Substitutions in a nanobody against the signal recognition particle 19 kDa protein

The target is the archaeal signal recognition particle 19 kDa protein, or a domain of it: MKKRIGKIIYPIYLDSKVSRSRGRRVPISLAAPNLRLDELINALAALDLKYNVEANSSHPASVYHSKGRVIVEYPGKKNELLKLIAKKVRELRAKRGKGS

The starting nanobody, numbered sequentially along its chain: QVQLVESGGGSVQAGGSLRLSCAASGNASSLKVVGWFRQAPGKEREGVAALRTSDGRTYYADSVKGRFTVSLDNAKNTVYLQMNSLKPEDTALYYCAANDFLLRHQVLNPLPYYYWGQGTQVTVSA

This is the structural model for those sequences.
């Protein structure tokens, strides 16, 4: 069976509360505090990227609280993808915060 | 910020009809898609119907096609779900959800939806 080739993304890669040694992979100036898996999914959907939520989307006990991951179909470099996602998360948070 | 408030739930006999309303307030003009979702006891939340706000394009789960109709009243910032020919298996808590961006894929998948109402109960007795 043919598997989708993609980049594995964890929320901690983009979380400003996580040090680089603990797993953050973007500059703190692009990161967002306490980034949740649902926000990661939201950003990917807003970027119109194809993604697959691995295992956690169907797990009844902890879907929204687990440290799940997504596999993203992206032809460019992983660091470029991470920066795109980080910027989109900040954009969406600002847009939604400004609404209030 | 957008707030969604559902109304119109209740109890009906099989074959009956209900109309659900989803009133959007706050920055409601920013919404690009509005969907109806439902969750029965012991089941996962599932998509029922959705509407694209720019042109009114609609999407339906196979289980409700021909029985349910989603529509938009732009003047009232309200999306309706008209439910006809109701069956006991339609019993669920119904949620309104929305996004401020378009979804090209899996429009009836609840995961990418950002704004959620608190739900309204629909009970269909045999």
């Amino acid at each position: 069976m043919k598997k989708r080739i993609g980049k594995i993304i964890y929320p901690i890669y983009l979380d400003s509360k996580v040090s680089r040694s603990r797993g953050r992979r973007v500059p703190i100036s692009l990161a967002a505090p306490n980034l949740r898996l649902d926000e990661l999914i939201n950003a990917l959907a807003a970027l119109d990227l194809k993604y697959n939520v691995e295992a956690n989307s169907s797990h009844p006990a902890s879907v929204y609280h687990s440290k799940g991951r997504v596999i993203v179909e992206y032809p460019g470099k992983k660091n470029e993808l991470l920066k795109l996602i980080a910027k989109k998360v900040r954009e969406l948070r600002a847009k939604r915060g400004k609404g209030s | 910020q957008v707030q969604l408030v559902e109304s119109g739930g209740g109890s009906v006999q099989a074959g009956g009809s209900l109309r659900l309303s989803c009133a959007a307030s706050g920055n409601a003009s920013s919404l690009k898609v509005v969907g109806w979702f439902r969750q029965a006891p012991g089941k996962e939340r599932e998509g029922v119907a959705a509407l694209r706000t720019s042109d009114g394009r609609t999407y339906y789960a196979d289980s409700v096609k021909g029985r349910f109709t989603v529509s938009l009243d732009n003047a009232k910032n309200t999306v309706y779900l008209q439910m006809n020919s109701l069956k006991p298996e339609d019993t669920a808590l119904y949620y309104c959800a929305a996004n401020d961006f378009l979804l090209r894929h899996q429009v009836l998948n609840p995961l990418p939806y950002y704004y959620w109402g608190q739900g309204t109960q629909v009970t269909v007795s045999a």

All structures and effects on binding described here are computed predictions, and none has been tested by experiment.

1. What happens when the binder's CDR3 loop takes Pro112Ser and Tyr114Gln? The pair is predicted to diminish binding relative to the starting design. Pro112 makes a backbone hydrogen bond to the target's Asn42, and Tyr114 packs against the target's Asn42 and Arg96. The variant has no reliable pose, so its contacts are unknown. Losing proline's rigidity, tyrosine's broad ring or both may be responsible.

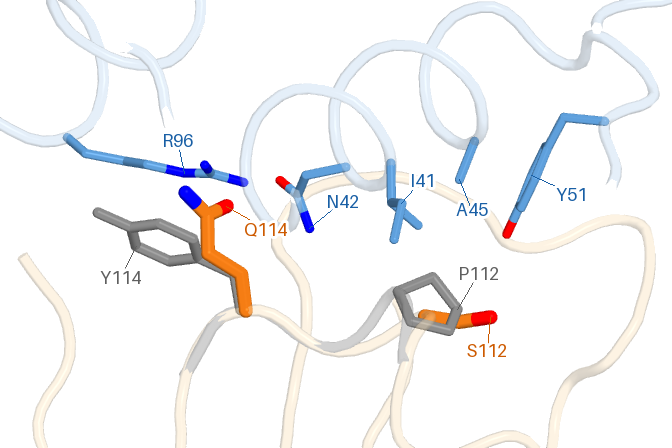
Pro112Ser and Tyr114Gln overlaid on the earlier pose near target Asn42 and Arg96, with old side chains gray, new ones orange and target residues blue. Throughout, dashed lines are the polar contacts of just the one model drawn; the description keeps to bonds found in a majority of the models.

2. How does the starting design respond to Asp100Val and Leu111Tyr in CDR3? Predicted binding diminishes sharply. Asp100 forms salt bridges with the target's Lys95 and Arg96, while Leu111 only grazes the target's Ile41, Val53 and Tyr64. No convincing complex emerges afterward. Valine cannot pair with positive charges, and tyrosine may be too bulky, but the two effects cannot be separated.

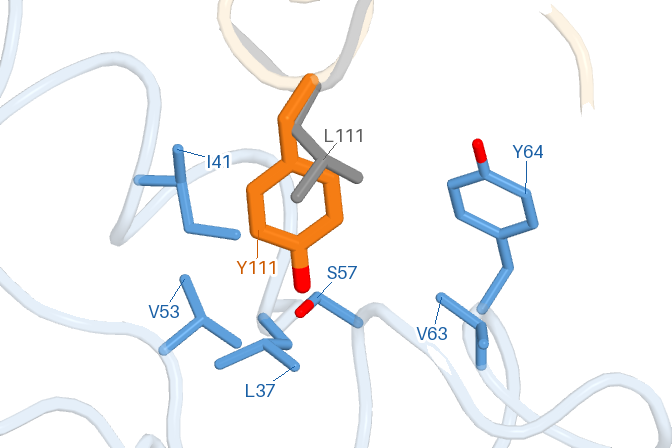
Leu111Tyr overlaid on the earlier pose near target Ile41, Val53 and Tyr64.

3. What does Tyr113Glu do on its own, in the same loop? It is predicted to diminish binding greatly. Tyr113 merely brushes the target's Asn42, which does little to explain why the variant finds no dependable pose. The ring may support the loop's shape, or glutamate may be repelled by the target's nearby Asp38 and Glu39.

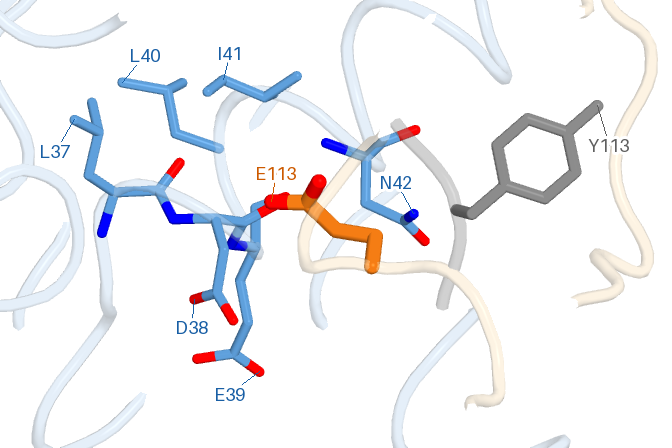
Tyr113Glu overlaid on the earlier pose near target Asp38, Glu39 and Asn42.

4. And if CDR3 receives His105Tyr and Pro112Ala? Together they are predicted to boost binding, and both pass into the running best. His105 scarcely reaches the target's Asp48, whereas Tyr105 packs on Leu49 and Lys50 in that target loop. Ala112 gives up the backbone hydrogen bond to the target's Asn42 and touches the surface only lightly. Elsewhere, the binder's Asn99 gains hydrogen bonds to the target's Asn42 and Arg96, and the binder's Phe101 reaches target Leu92. The new packing and bonds plausibly outweigh the loss, though neither substitution can claim sole credit.

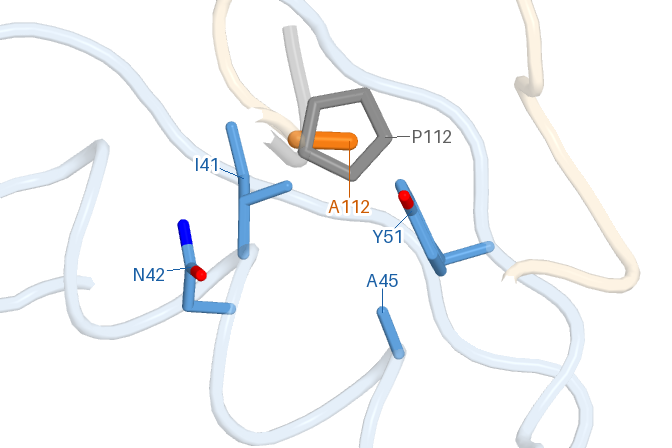
Pro112Ala beside target Ile41, Asn42, Ala45 and Tyr51.

5. What comes of revisiting those positions with Tyr105His and Ala112Val? Binding is expected to diminish. His105 hydrogen bonds to the target's Asp48 in place of tyrosine's packing, and Val112 bonds through its backbone to target Asn42 and packs on target Ala45. Despite these and other gains, the binder's Asn99 loses its hydrogen bonds, and its Asp100 loses the salt bridge to target Lys95. The new contacts seem to be worth less than those they replace.

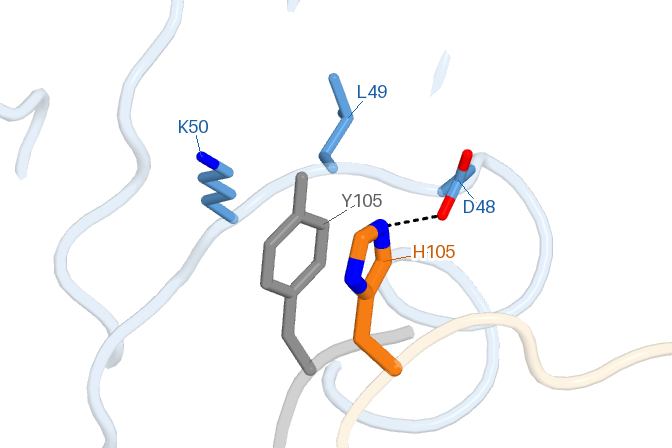
Tyr105His beside target Asp48, Leu49 and Lys50.

6. How do the neighboring CDR3 substitutions Arg104Val and Tyr105Phe fare? They are predicted to diminish binding severely, leaving no trustworthy pose. Arg104 packs against the target's Asp48 and forms a salt bridge with it, which valine cannot do. Phenylalanine keeps the ring that rests on target Leu49 and Lys50, dropping only the hydroxyl. The lost charge is therefore the likelier cause, although the pair cannot establish that.

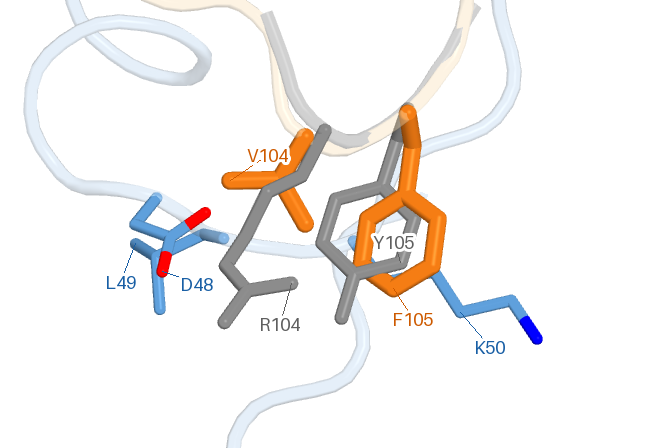
Arg104Val and Tyr105Phe overlaid on the earlier pose near target Asp48, Leu49 and Lys50.

7. What about Val107Pro and Asn109Leu, further along CDR3? The prediction is a boost in binding, and both join the running best. Position 107 makes no lasting target contact with either side chain. Asn109 only skims the target's Val53, while Leu109 packs on both Val53 and the target's helical Ile41. The binder's Phe101 also gains packing on target Arg96, though its Gln106 loses a hydrogen bond to the backbone of target Tyr51. Leucine suits this hydrophobic patch, and proline may contribute by stiffening the loop.

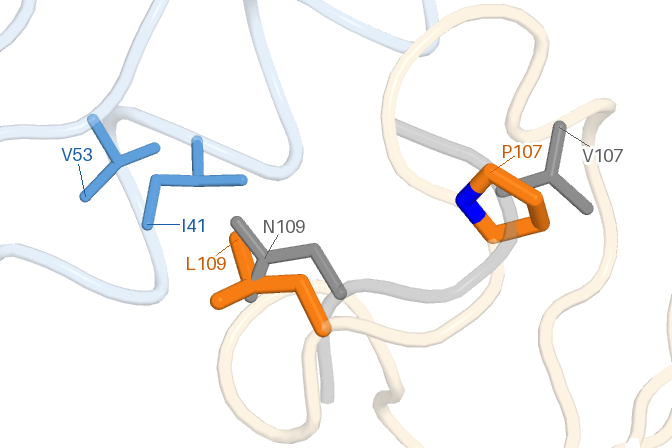
Val107Pro and Asn109Leu with target Ile41 and Val53.

8. What is the effect of Tyr105Arg alone? Modeled binding diminishes steeply. Tyrosine's packing on the target's Leu49 and Lys50 shrinks to a glancing contact with Lys50, and the binder's Phe101 leaves target Arg96. A flexible, positive side chain is probably a poor replacement for a flat ring, especially beside a lysine.

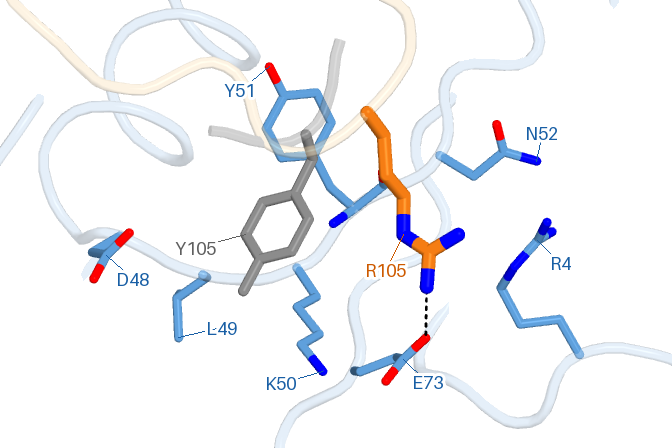
Tyr105Arg among target Asp48, Leu49, Lys50 and Tyr51.

9. What if the substitutions are Tyr105Asp and Gln106Arg? These are predicted to diminish binding greatly, with no settled pose. Aspartate lacks the surface that Tyr105 lays on the target's Leu49 and Lys50, and could be repelled by target Asp48. Gln106 lies lightly along the target strand from Tyr51 to Val53, where arginine may fit badly. Either could account for the result.

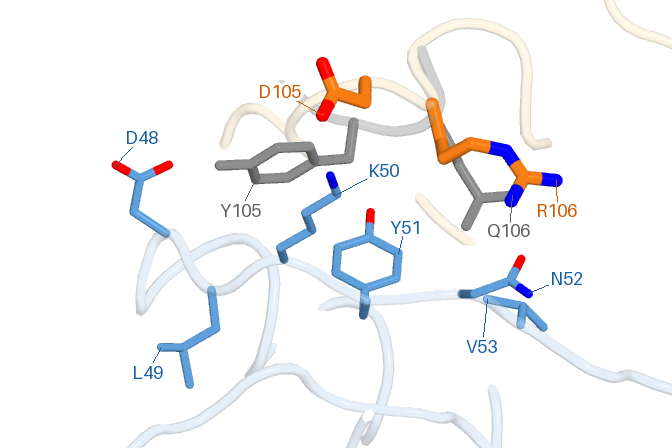
Tyr105Asp and Gln106Arg overlaid on the earlier pose along target Asp48 to Val53.

10. Where do Arg104Gln and Tyr105Gln leave the design? Predicted binding diminishes. Gln104 hardly touches the target's Asp48, so the salt bridge is gone. Gln105 still packs on target Lys50 and hydrogen bonds to the backbone of target Leu49. The binder's Gln106 regains its bond to target Tyr51 and its Leu111 packs on target Asp38, while its Phe101 leaves target Arg96. Neutral hydrogen bonding apparently cannot make up for the missing charge and ring.

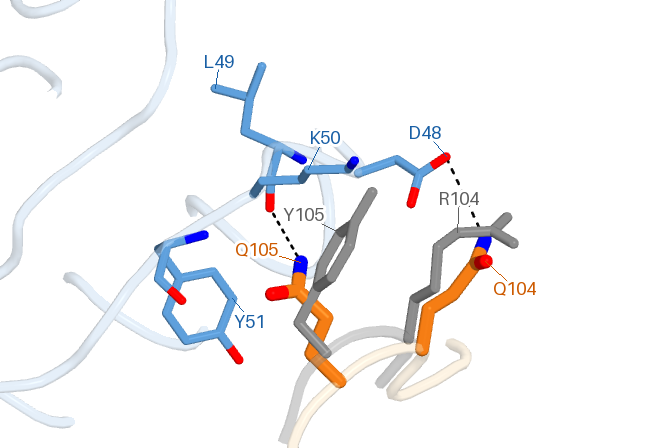
Arg104Gln and Tyr105Gln beside target Asp48, Leu49, Lys50 and Tyr51.

11. What follows from Leu103Gly in CDR3? Binding is predicted to diminish by a large margin. Leucine and glycine alike make only faint contact with the target's Ala45, so the contacts do not explain this. Glycine may make the loop too flexible, or remove packing within the binder itself.

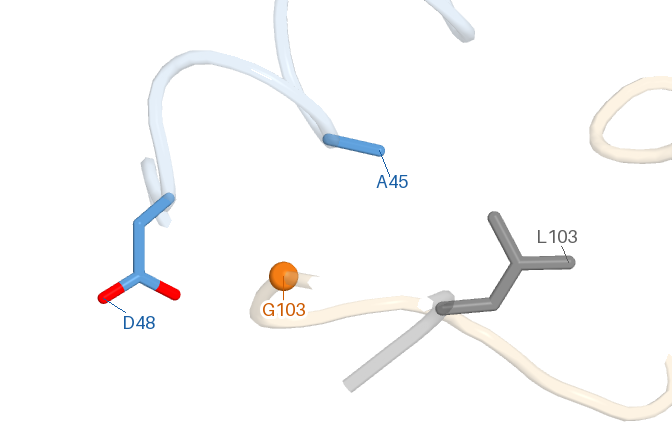
Leu103Gly near target Ala45 and Asp48, with the old binder overlaid on the new pose.

12. How does the running best take Leu111Gly with Tyr113Ala? Expected binding diminishes drastically, and the pose becomes uncertain. Leu111 by now packs on Leu37 and Ile41 of the target helix and makes a backbone hydrogen bond to target Asn42; glycine has no side chain to cover that patch. Tyr113 has no persistent target contact, but trial 3 suggests that replacing it may carry a cost too.

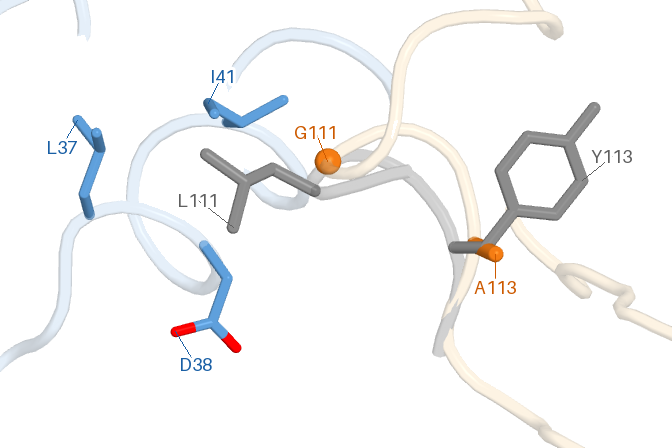
Leu111Gly and Tyr113Ala overlaid on the earlier pose near target Leu37, Asp38 and Ile41.

13. What do Phe101Trp and Tyr115Arg bring to CDR3? They are predicted to diminish binding. Trp101 keeps phenylalanine's packing on the target's Asn42, Ala45, Ala46 and Leu92, but not Arg96. Tyr115 has no regular target contact, whereas Arg115 puts a positive charge near target Lys95. The binder also loses the Asn99 hydrogen bonds and the salt bridge from Asp100 to target Arg96. Crowding by tryptophan, charge repulsion or both could be unsettling these polar contacts.

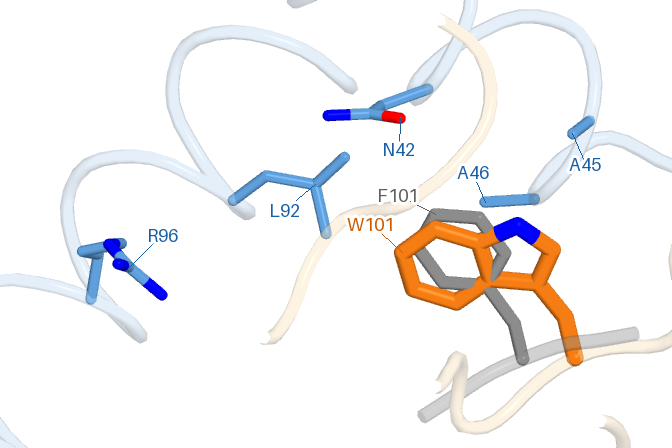
Phe101Trp among target Asn42, Ala45, Ala46, Leu92 and Arg96.

14. And Tyr115Trp by itself? Predicted binding is essentially unchanged, and the running best keeps tyrosine. Neither ring engages the target steadily, and the binder's Phe101 loses its packing on target Asn42 without evident cost. Position 115 seems to accept either aromatic side chain.

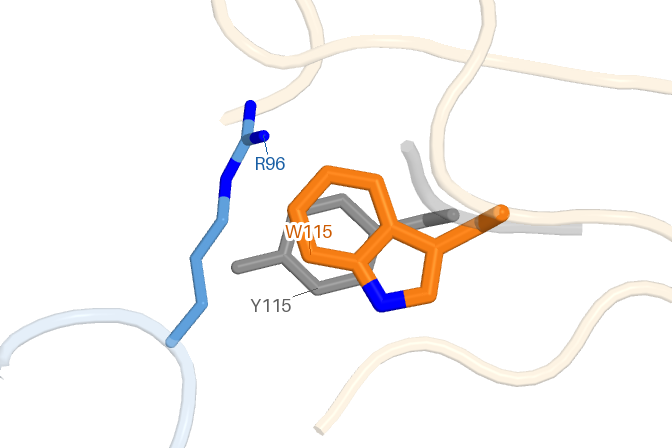
Tyr115Trp with target Arg96.

15. What results from combining Tyr105Asp with Leu109Ala? The combination is predicted to diminish binding heavily and yields no credible pose. It removes the ring that packs on the target's Leu49 and Lys50 and shortens the side chain covering the target's Ile41 and Val53. Aspartate at 105 also appears in trial 9, which casts suspicion on it, but it is never tried alone.

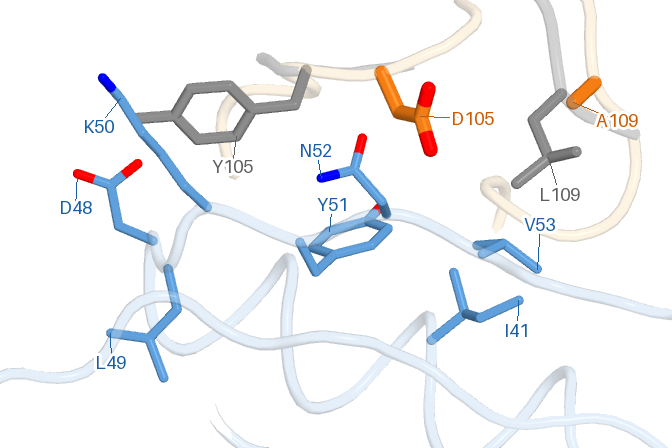
Tyr105Asp and Leu109Ala near target Ile41, Leu49, Lys50 and Val53.

16. How about Asp100Glu together with Phe101Gln? Binding is expected to stay about level, and neither is carried forward. Glu100 preserves the salt bridge to the target's Arg96. Gln101 packs on target Asn42 and Ala46 but relinquishes Ala45, Leu92 and Arg96, and the binder's Asn99 loses its bond to that arginine. Meanwhile the binder's Ala112 gains packing on target Ile41 and a backbone hydrogen bond to target Asn42, perhaps compensating. Position 101 apparently need not be aromatic.

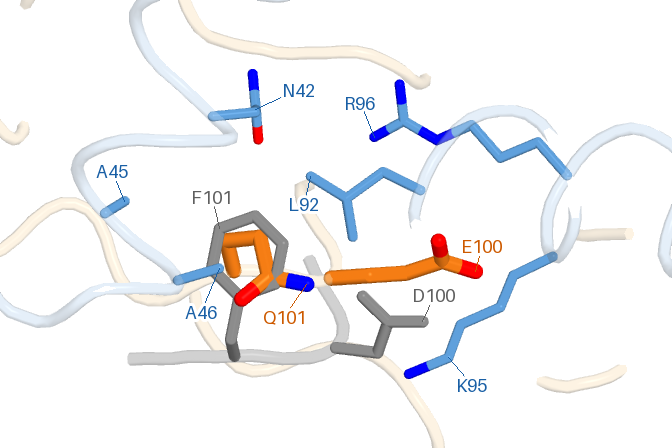
Asp100Glu and Phe101Gln near target Asn42, Ala46, Leu92 and Arg96.

17. What does Gln106Val do beside the target strand? It is predicted to diminish binding. Valine packs on the target's Tyr51 and Val53, which glutamine only grazes, and the binder's Leu111 and Ala112 gain contacts too. However, the binder's Tyr105 comes off target Leu49, and its Phe101 comes off target Asn42. A branched side chain here may displace the neighboring tyrosine, and valine's side chain cannot hydrogen bond to the strand.

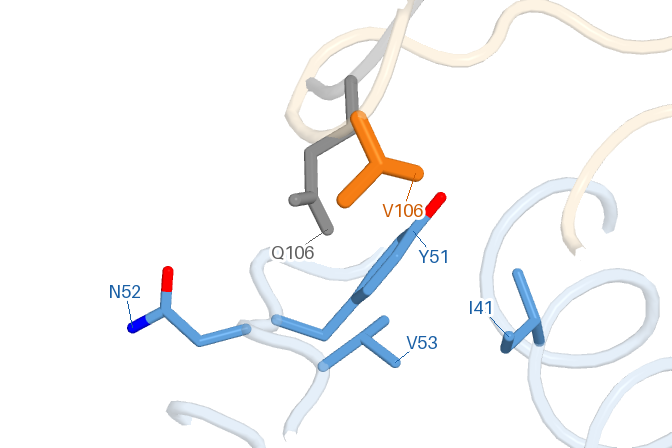
Gln106Val beside target Tyr51, Asn52 and Val53.

18. What happens with Phe101Ile alone? It is predicted to boost binding greatly and enters the running best. Isoleucine retains the packing on the target's Asn42, Ala45, Ala46 and Leu92, giving up only Arg96. The binder's Leu111 gains packing on target Asp38, and its Ala112 gains a backbone hydrogen bond to target Asn42. A compact hydrophobic side chain may seat the loop better against these helices. Similar gains elsewhere appear in trial 17 without benefit, so the fit at 101 itself probably matters.

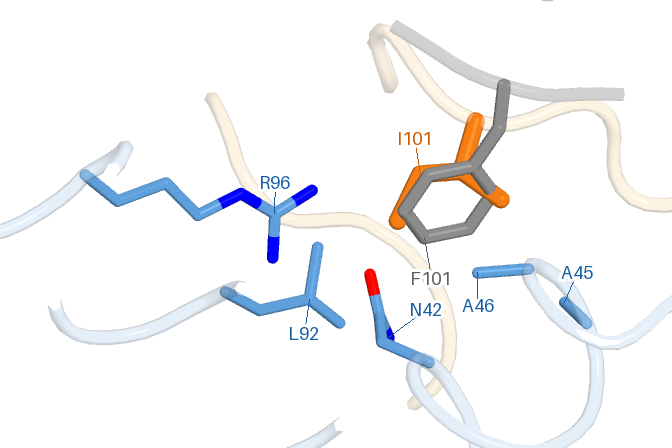
Phe101Ile among target Asn42, Ala45, Ala46, Leu92 and Arg96.

The best design overall carries Phe101Ile, His105Tyr, Val107Pro, Asn109Leu and Pro112Ala. It has a confidently modeled interface and is predicted to bind far better than the start: QVQLVESGGGSVQAGGSLRLSCAASGNASSLKVVGWFRQAPGKEREGVAALRTSDGRTYYADSVKGRFTVSLDNAKNTVYLQMNSLKPEDTALYYCAANDILLRYQPLLPLAYYYWGQGTQVTVSA

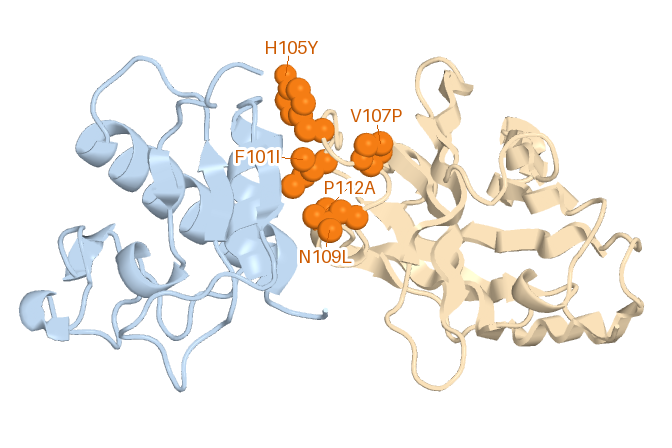
The final complex, with the target pale blue, the binder pale orange and side chains that differ from the start as orange spheres.

What does this target want from a binder? The predictions favor a CDR3 that combines hydrophobic packing with matched charges. At binder position 101 they favor compact isoleucine against target Asn42, Ala45, Ala46 and Leu92. They favor leucines at 109 and 111, covering target Val53, Leu37 and Ile41, and tyrosine at 105 against target Leu49 to Tyr51. An acidic side chain at 100 pairs with target Arg96, and arginine at 104 with target Asp48. Among the binder's other contacts, Asn99 hydrogen bonds to target Asn42 and Arg96, Gln106 to the backbone of target Val53, and the backbone of Ala112 to target Asn42, while Tyr114 packs on target Arg96.

The predictions disfavor arginine at 105, valine at 106, glycine at 103 and glutamate at 113, even though the last two replace residues with little target contact. With less certainty, because these substitutions come in pairs, they also argue against removing the charges at 100 and 104, shrinking the leucines at 109 and 111, placing aspartate at 105 or bringing a positive charge near target Lys95.